Biochemist: A loop phenylalanine, with another right beside it, marks the site on our target, the UPF0102 protein C0J27_02905 from Candidatus Babeliales.

The target's sequence is: MNNRSFGDAGEQFVVQYLQKNGFAVKAVNYRKFFGEIDIIACKKELYVFVEVKTRKSVTMPMGQLISRPKQQKIIKTAQTFIVEQKLQDYVYRFDVALVSVDGTGFCLEYIENAFTKPEHAYANNSY

The starting minibinder, 64 residues long, is: MLSRWEVAKEAVKLMEAVNKVKNPKLRKEALKLADKALEAVFNGKPVEEYYELFLKVKEKFEKQ

In silico complex, binder last:
């Protein structure tokens, strides 16, 4: 059994899910030396940056899905993508897709807004 | 001198250029500067200081 082959198939399952829900997939395996994003997709003025995780157990607490250091790497990589693609006017969201096997195929738990930028790092510029 | 979005573009250019930096301390300095600049842009923080900081780091790149 090949973990890379299973991971690739799981990512493709998430791609198909996003497309079925009206997203256009813009990149898969977007990689920089400082971080990576599994799937980048867009629907209207919303860009979603998706981390795909294979779930072997449903007992994993939500806070352990993506460590804080990993969240920061994803955020930096997404910001780089936003700048490179001139997407300053878009709304952004960070999602997690949990993929598992259910005997006959893939099962997906899709978590919108799985993490955000630290709230204390955002200041209201109107003041 | 640089607009907010121009600061973001310069920061990304700096991160991409870091692969050519042989000095580890300079590489780390450049990455920290790029990170702080991007954070400032995306978190609405002041960005005025970054123009001169980018120039200083770029001069160090040319001297290595």

What kind of evidence do we have?

Structural biologist: Every structure and binding effect here is computed, and none is measured in a laboratory.

Biochemist: Where does a variant with A8F, F42T and N43I stand relative to the starting design?

Structural biologist: Far behind in predicted binding. Originally, the binder's A8 in helix 1 rests against target V83. In helix 2, its F42 lies against target Q79, I82 and V83, while its N43 grazes target K117. The variant has no reliable pose. Crowding at position 8 or losing the ring at 42 could be responsible, but the replacements cannot be separated.

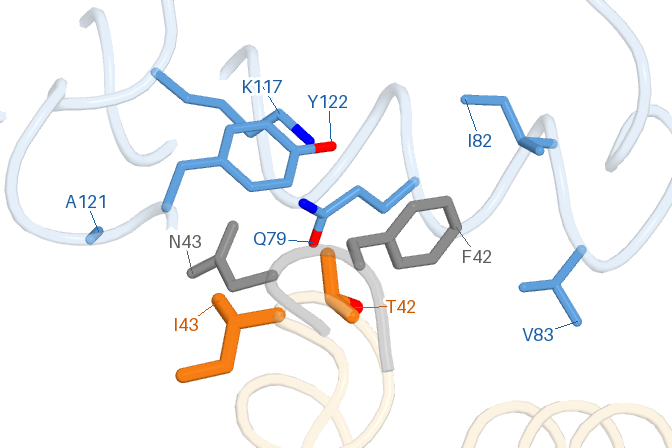
F42T and N43I are overlaid on the earlier pose, with old side chains gray, new ones orange, and target residues including Q79, I82, V83 and K117 blue. These views use one predicted model apiece and draw its polar contacts as dashes; only those that persist from model to model count as bonds in the text.

Biochemist: Is F42Y alone an upgrade or a downgrade?

Structural biologist: A large predicted downgrade. Tyrosine only adds a hydroxyl, which may be hard to accommodate near the target's nonpolar I82 and V83. That is an inference, since this variant cannot be placed with confidence.

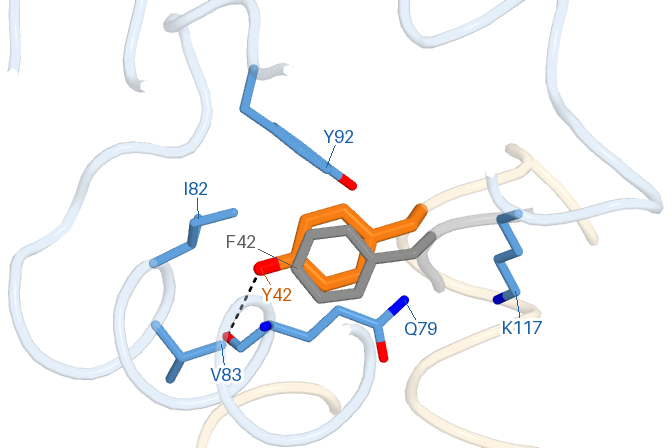
F42Y is shown with target Q79, I82, V83, Y92 and K117.

Biochemist: Does F42M make this a weaker binder?

Structural biologist: Yes, it is predicted to be much weaker, again without a dependable pose. Methionine is hydrophobic, but its flexible chain may be a poor substitute for a flat ring against the target helix. The starting sequence remains the working design.

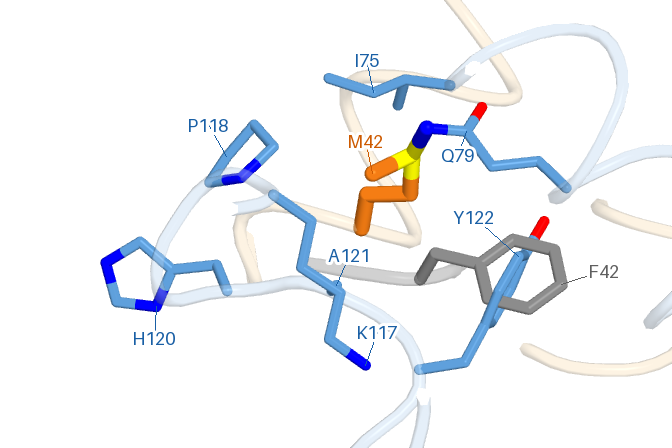
F42M is shown with target residues including I75, Q79 and K117.

Biochemist: How would you classify the effect of L31F on binding?

Structural biologist: Increased, by prediction. The binder's L31, in helix 2, touches target F33, whereas phenylalanine also reaches target F34 and K76. A larger, aromatic side chain plausibly suits this aromatic loop. L31F joins the working design.

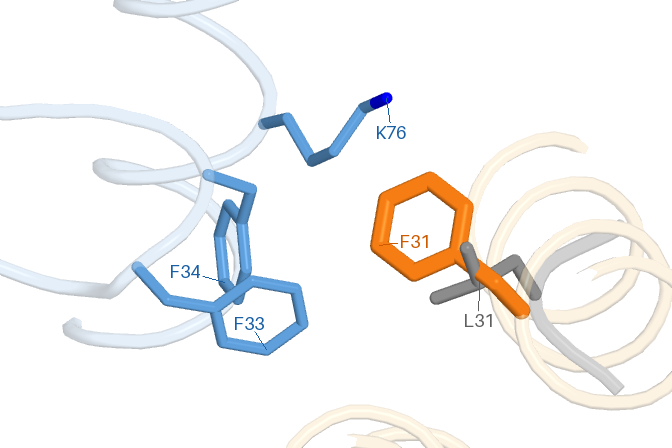
L31F is shown with target F33, F34 and K76.

Biochemist: Where does N19Q stand against that updated design?

Structural biologist: Ahead in computed binding, so it is kept too. This helix 1 position leans on target F33 both before and after. Glutamine's extra methylene may fit the ring more comfortably, though no new partner explains the gain.

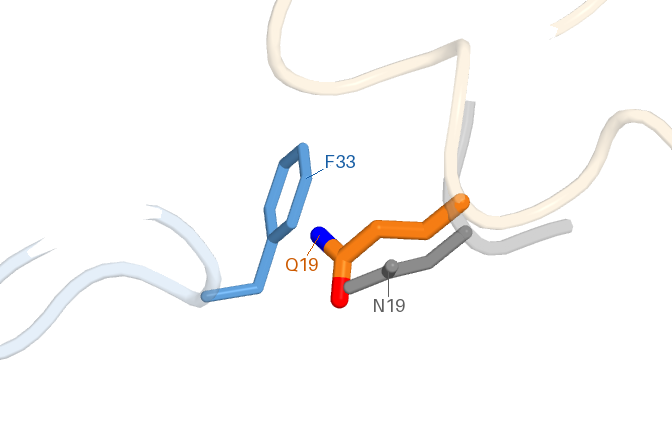
N19Q is shown beside target F33.

Biochemist: Is W5N a step up or down?

Structural biologist: Neither; the prediction is a sideways move, and tryptophan stays. In the starting complex, the binder's W5 in helix 1 covers target I82, V83 and Q88. Asparagine only skims target Q88, A123 and N125, so the big ring apparently contributes less than its contacts suggest.

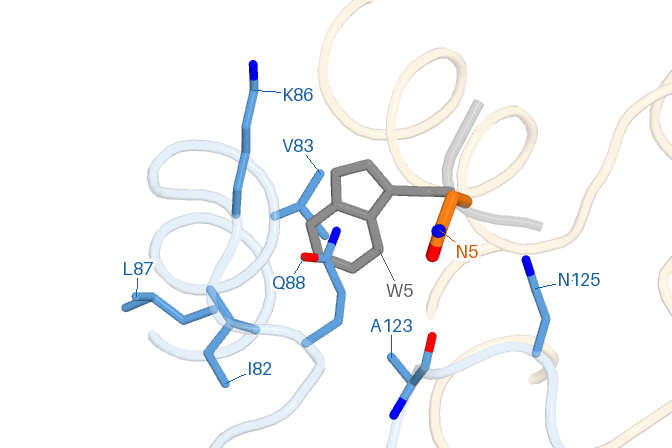
W5N is shown with target residues including I82, V83, Q88, A123 and N125.

Biochemist: Do D35S, E39D and N43D together weaken binding?

Structural biologist: No, they are predicted to strengthen it, and all are carried forward. They lie along binder helix 2. Position 35 trades its salt bridge with target K76 for hydrogen bonding, partly through backbone, and stays packed against that lysine. Position 39, previously without a lasting contact, now forms salt bridges with target K76 and K117 and nestles against the latter. Position 43 goes from brushing target K117 to forming a salt bridge with it. The negative charges seem better placed for these lysines, although no single replacement can take the credit.

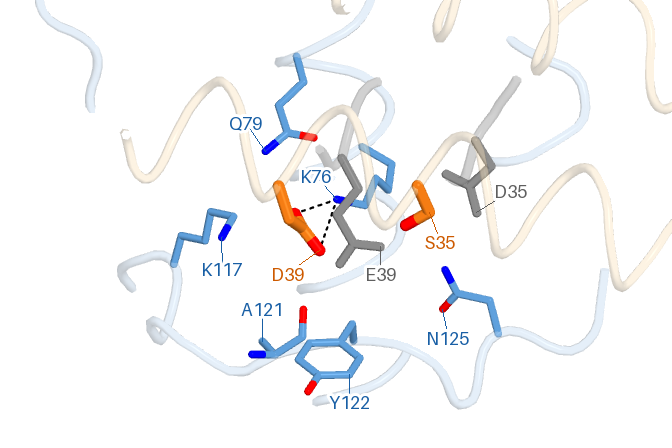
E39D and D35S are shown with target residues including K76, Q79 and K117.

Biochemist: With Y50L, E52K and L53F, is binding increased, decreased or unchanged?

Structural biologist: Decreased in the prediction, so they are dropped. These helix 3 positions make no consistent contact with the target in either form. The binder's D43 now presses against target E119, bringing like charges together. That might hurt, but any link to the replacements is indirect.

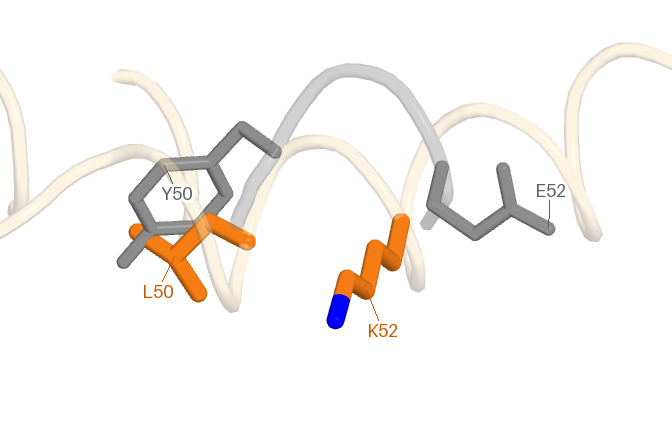
Y50L and E52K are shown, with no target residue close enough to draw.

Biochemist: Where does the variant with K9Y, A30I and L53F stand?

Structural biologist: Level with the working design in modelled binding, and it is not adopted. In binder helix 1, tyrosine at 9 settles onto target V83, which lysine hardly reaches. Binder positions 30 and 53 stay off the interface. Elsewhere, binder V12 gains packing with target E84, while binder D39 loses its packing with target K117. These shifts may cancel or simply matter little.

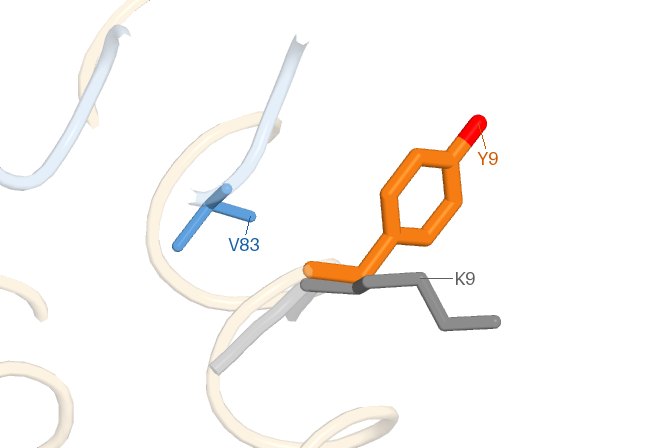
K9Y is shown beside target V83.

Biochemist: Is combining A8L, Q19H and D39E an upgrade or a downgrade?

Structural biologist: A steep computed downgrade. In the working design, A8 meets target V83, Q19 meets target F33, and D39 pairs with target K76 and K117. The variant's placement is too uncertain to give new contacts. Leucine may crowd a spot suited to alanine, but either accompanying replacement could also be responsible.

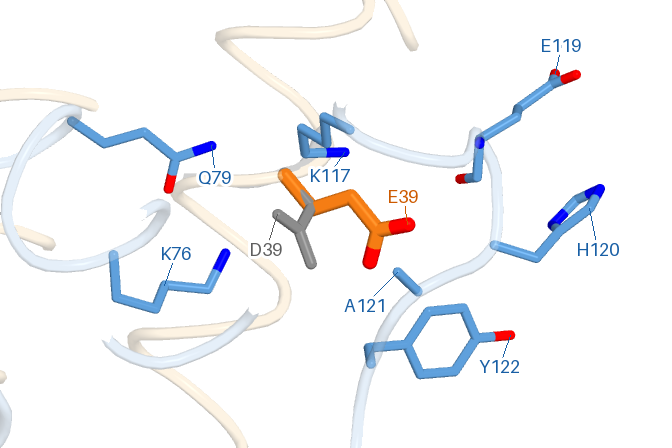
D39E is overlaid on the earlier pose, with target residues including K76, K117 and E119.

Biochemist: Do F31Y, K32R and F42I make the binder weaker?

Structural biologist: Yes, far weaker by prediction. Binder position 31, which in the working design now rests on target F34 alone, keeps that contact as tyrosine. Binder position 32 has no regular partner either way. The binder's F42 spans target Q79, I82, V83 and Y92, whereas isoleucine loses V83 and Y92. That makes F42I the likeliest cause, though it is not isolated.

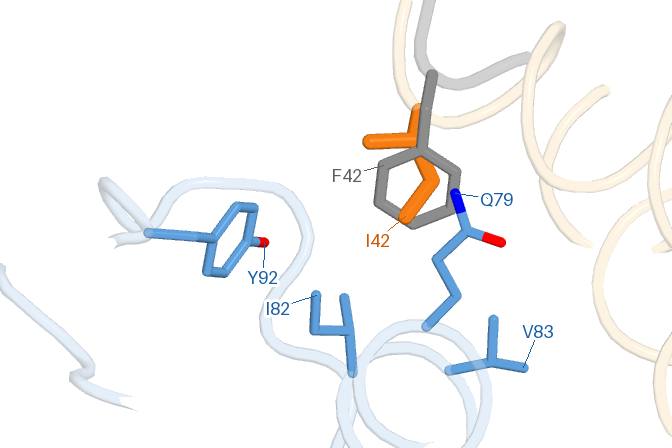
F42I is shown with target Q79, I82, V83 and Y92.

Biochemist: How do you classify K28F, F31V and F42L together?

Structural biologist: Predicted binding is greatly decreased, and no trustworthy pose emerges. The binder's K28 has no stable target contact to lose, but the other replacements remove the rings facing target F34 and the patch around target I82. Smaller aliphatic side chains may leave those surfaces poorly covered.

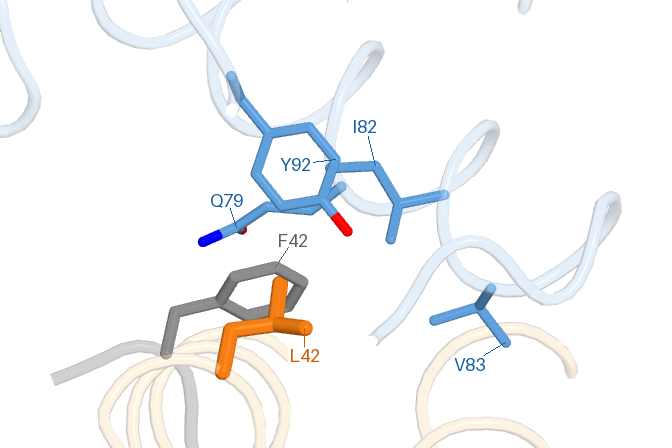
F42L is shown with target Q79, I82, V83 and Y92.

Biochemist: Where does K45A stand relative to the working design?

Structural biologist: About level in expected binding, so lysine stays. From a binder loop, it makes only glancing contact with target E119 and H120, and alanine gives that up. Any attraction to the glutamate appears to count for little.

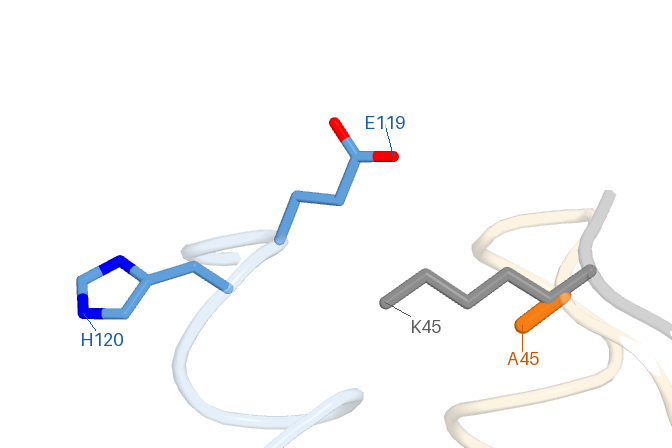
K45A is shown with target E119 and H120.

Biochemist: Would you call A37F an upgrade or a downgrade?

Structural biologist: A predicted downgrade, and it is left out. Neither side chain at this helix 2 position engages the target. Binder K9 gains packing with target V83, which does not explain the loss. The added bulk might disturb how the binder's own helices fit together.

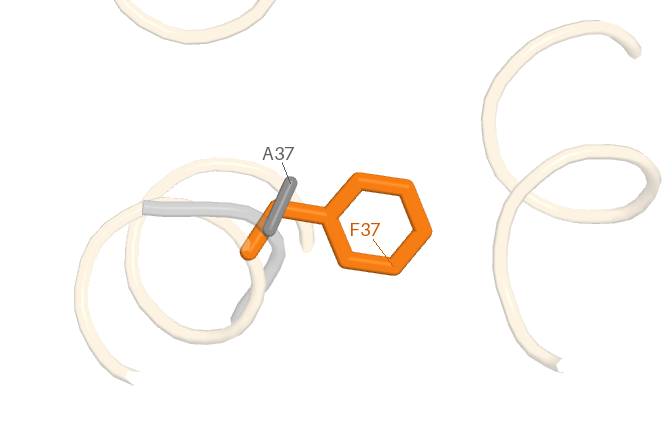
A37F is shown, with no target residue near enough to draw.

Biochemist: Do V12L, S35P and F42Y weaken binding?

Structural biologist: Yes, severely in the prediction, with no credible pose. In the working design, V12 fits against target T80 and V83, S35 hydrogen-bonds to target K76, and F42 covers the patch around target I82. Leucine could crowd its site, while proline removes the serine hydroxyl and may distort helix 2. F42Y is already suspect from its effect on the starting design.

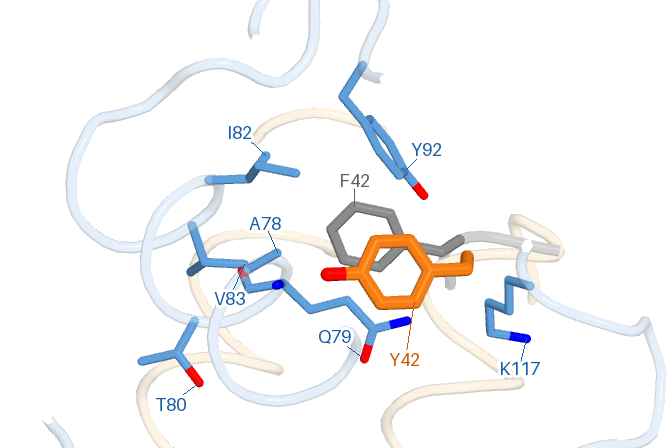
F42Y is overlaid on the earlier pose, with target residues including Q79, T80, I82, V83 and Y92.

Biochemist: And how would you classify F42Y alone in the current working design?

Structural biologist: Computed binding is sharply decreased. Tyrosine keeps contact with target Q79, I82 and Y92 and adds a hydrogen bond to the backbone of Q79, but loses target V83. Packing also disappears between binder A8 and target V83, binder S35 and target K76, and binder D39 and target K117. Accommodating the hydroxyl seems to shift the binder, costing more than the hydrogen bond returns.

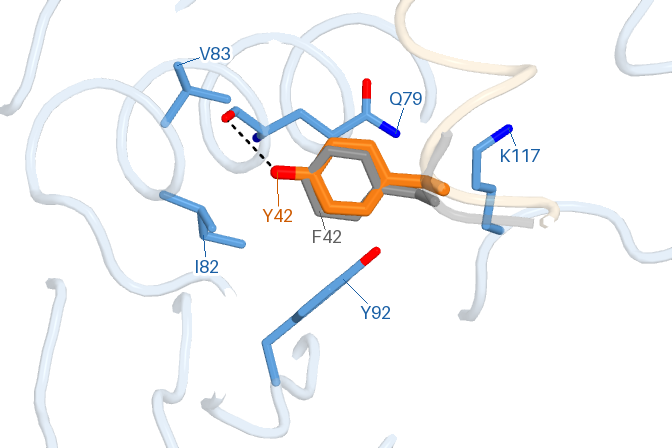
F42Y is shown with target Q79, I82, V83, Y92 and K117.

Biochemist: Which design comes out best overall?

Structural biologist: The one carrying N19Q, L31F, D35S, E39D and N43D. It is predicted to bind far better than the start, and its interface is modelled with confidence.

Its sequence is: MLSRWEVAKEAVKLMEAVQKVKNPKLRKEAFKLASKALDAVFDGKPVEEYYELFLKVKEKFEKQ

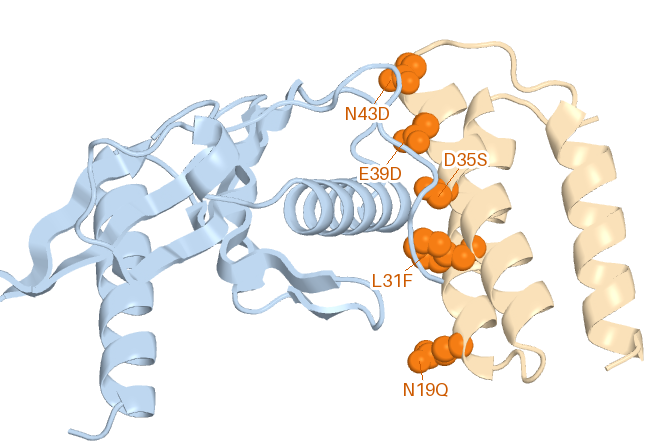
The whole final complex is shown with the target pale blue, the binder pale orange, and side chains that differ from the start as orange spheres.

Biochemist: So what does this target want from a binder?

Structural biologist: Above all, the predictions favor phenylalanine at binder position 42, against target Q79, I82, V83 and Y92. Every variant replacing it fares far worse, including tyrosine or methionine alone. At the target's F33 and F34 loop, they favor the binder's Q19 and F31, each supported by a single replacement. Facing target K76 and K117, they favor a hydrogen-bonding serine at 35 and short acidic side chains at 39 and 43, as a set.

The binder's small, nonpolar A8 and V12 fit against target V83, and enlarging them looks risky, though that evidence comes only from combined replacements. Binder positions 5, 9 and 45 appear more tolerant. The predictions argue against a bulky ring at 37, even off the interface, and against trading the close packing of the binder's F42 for an extra hydrogen bond.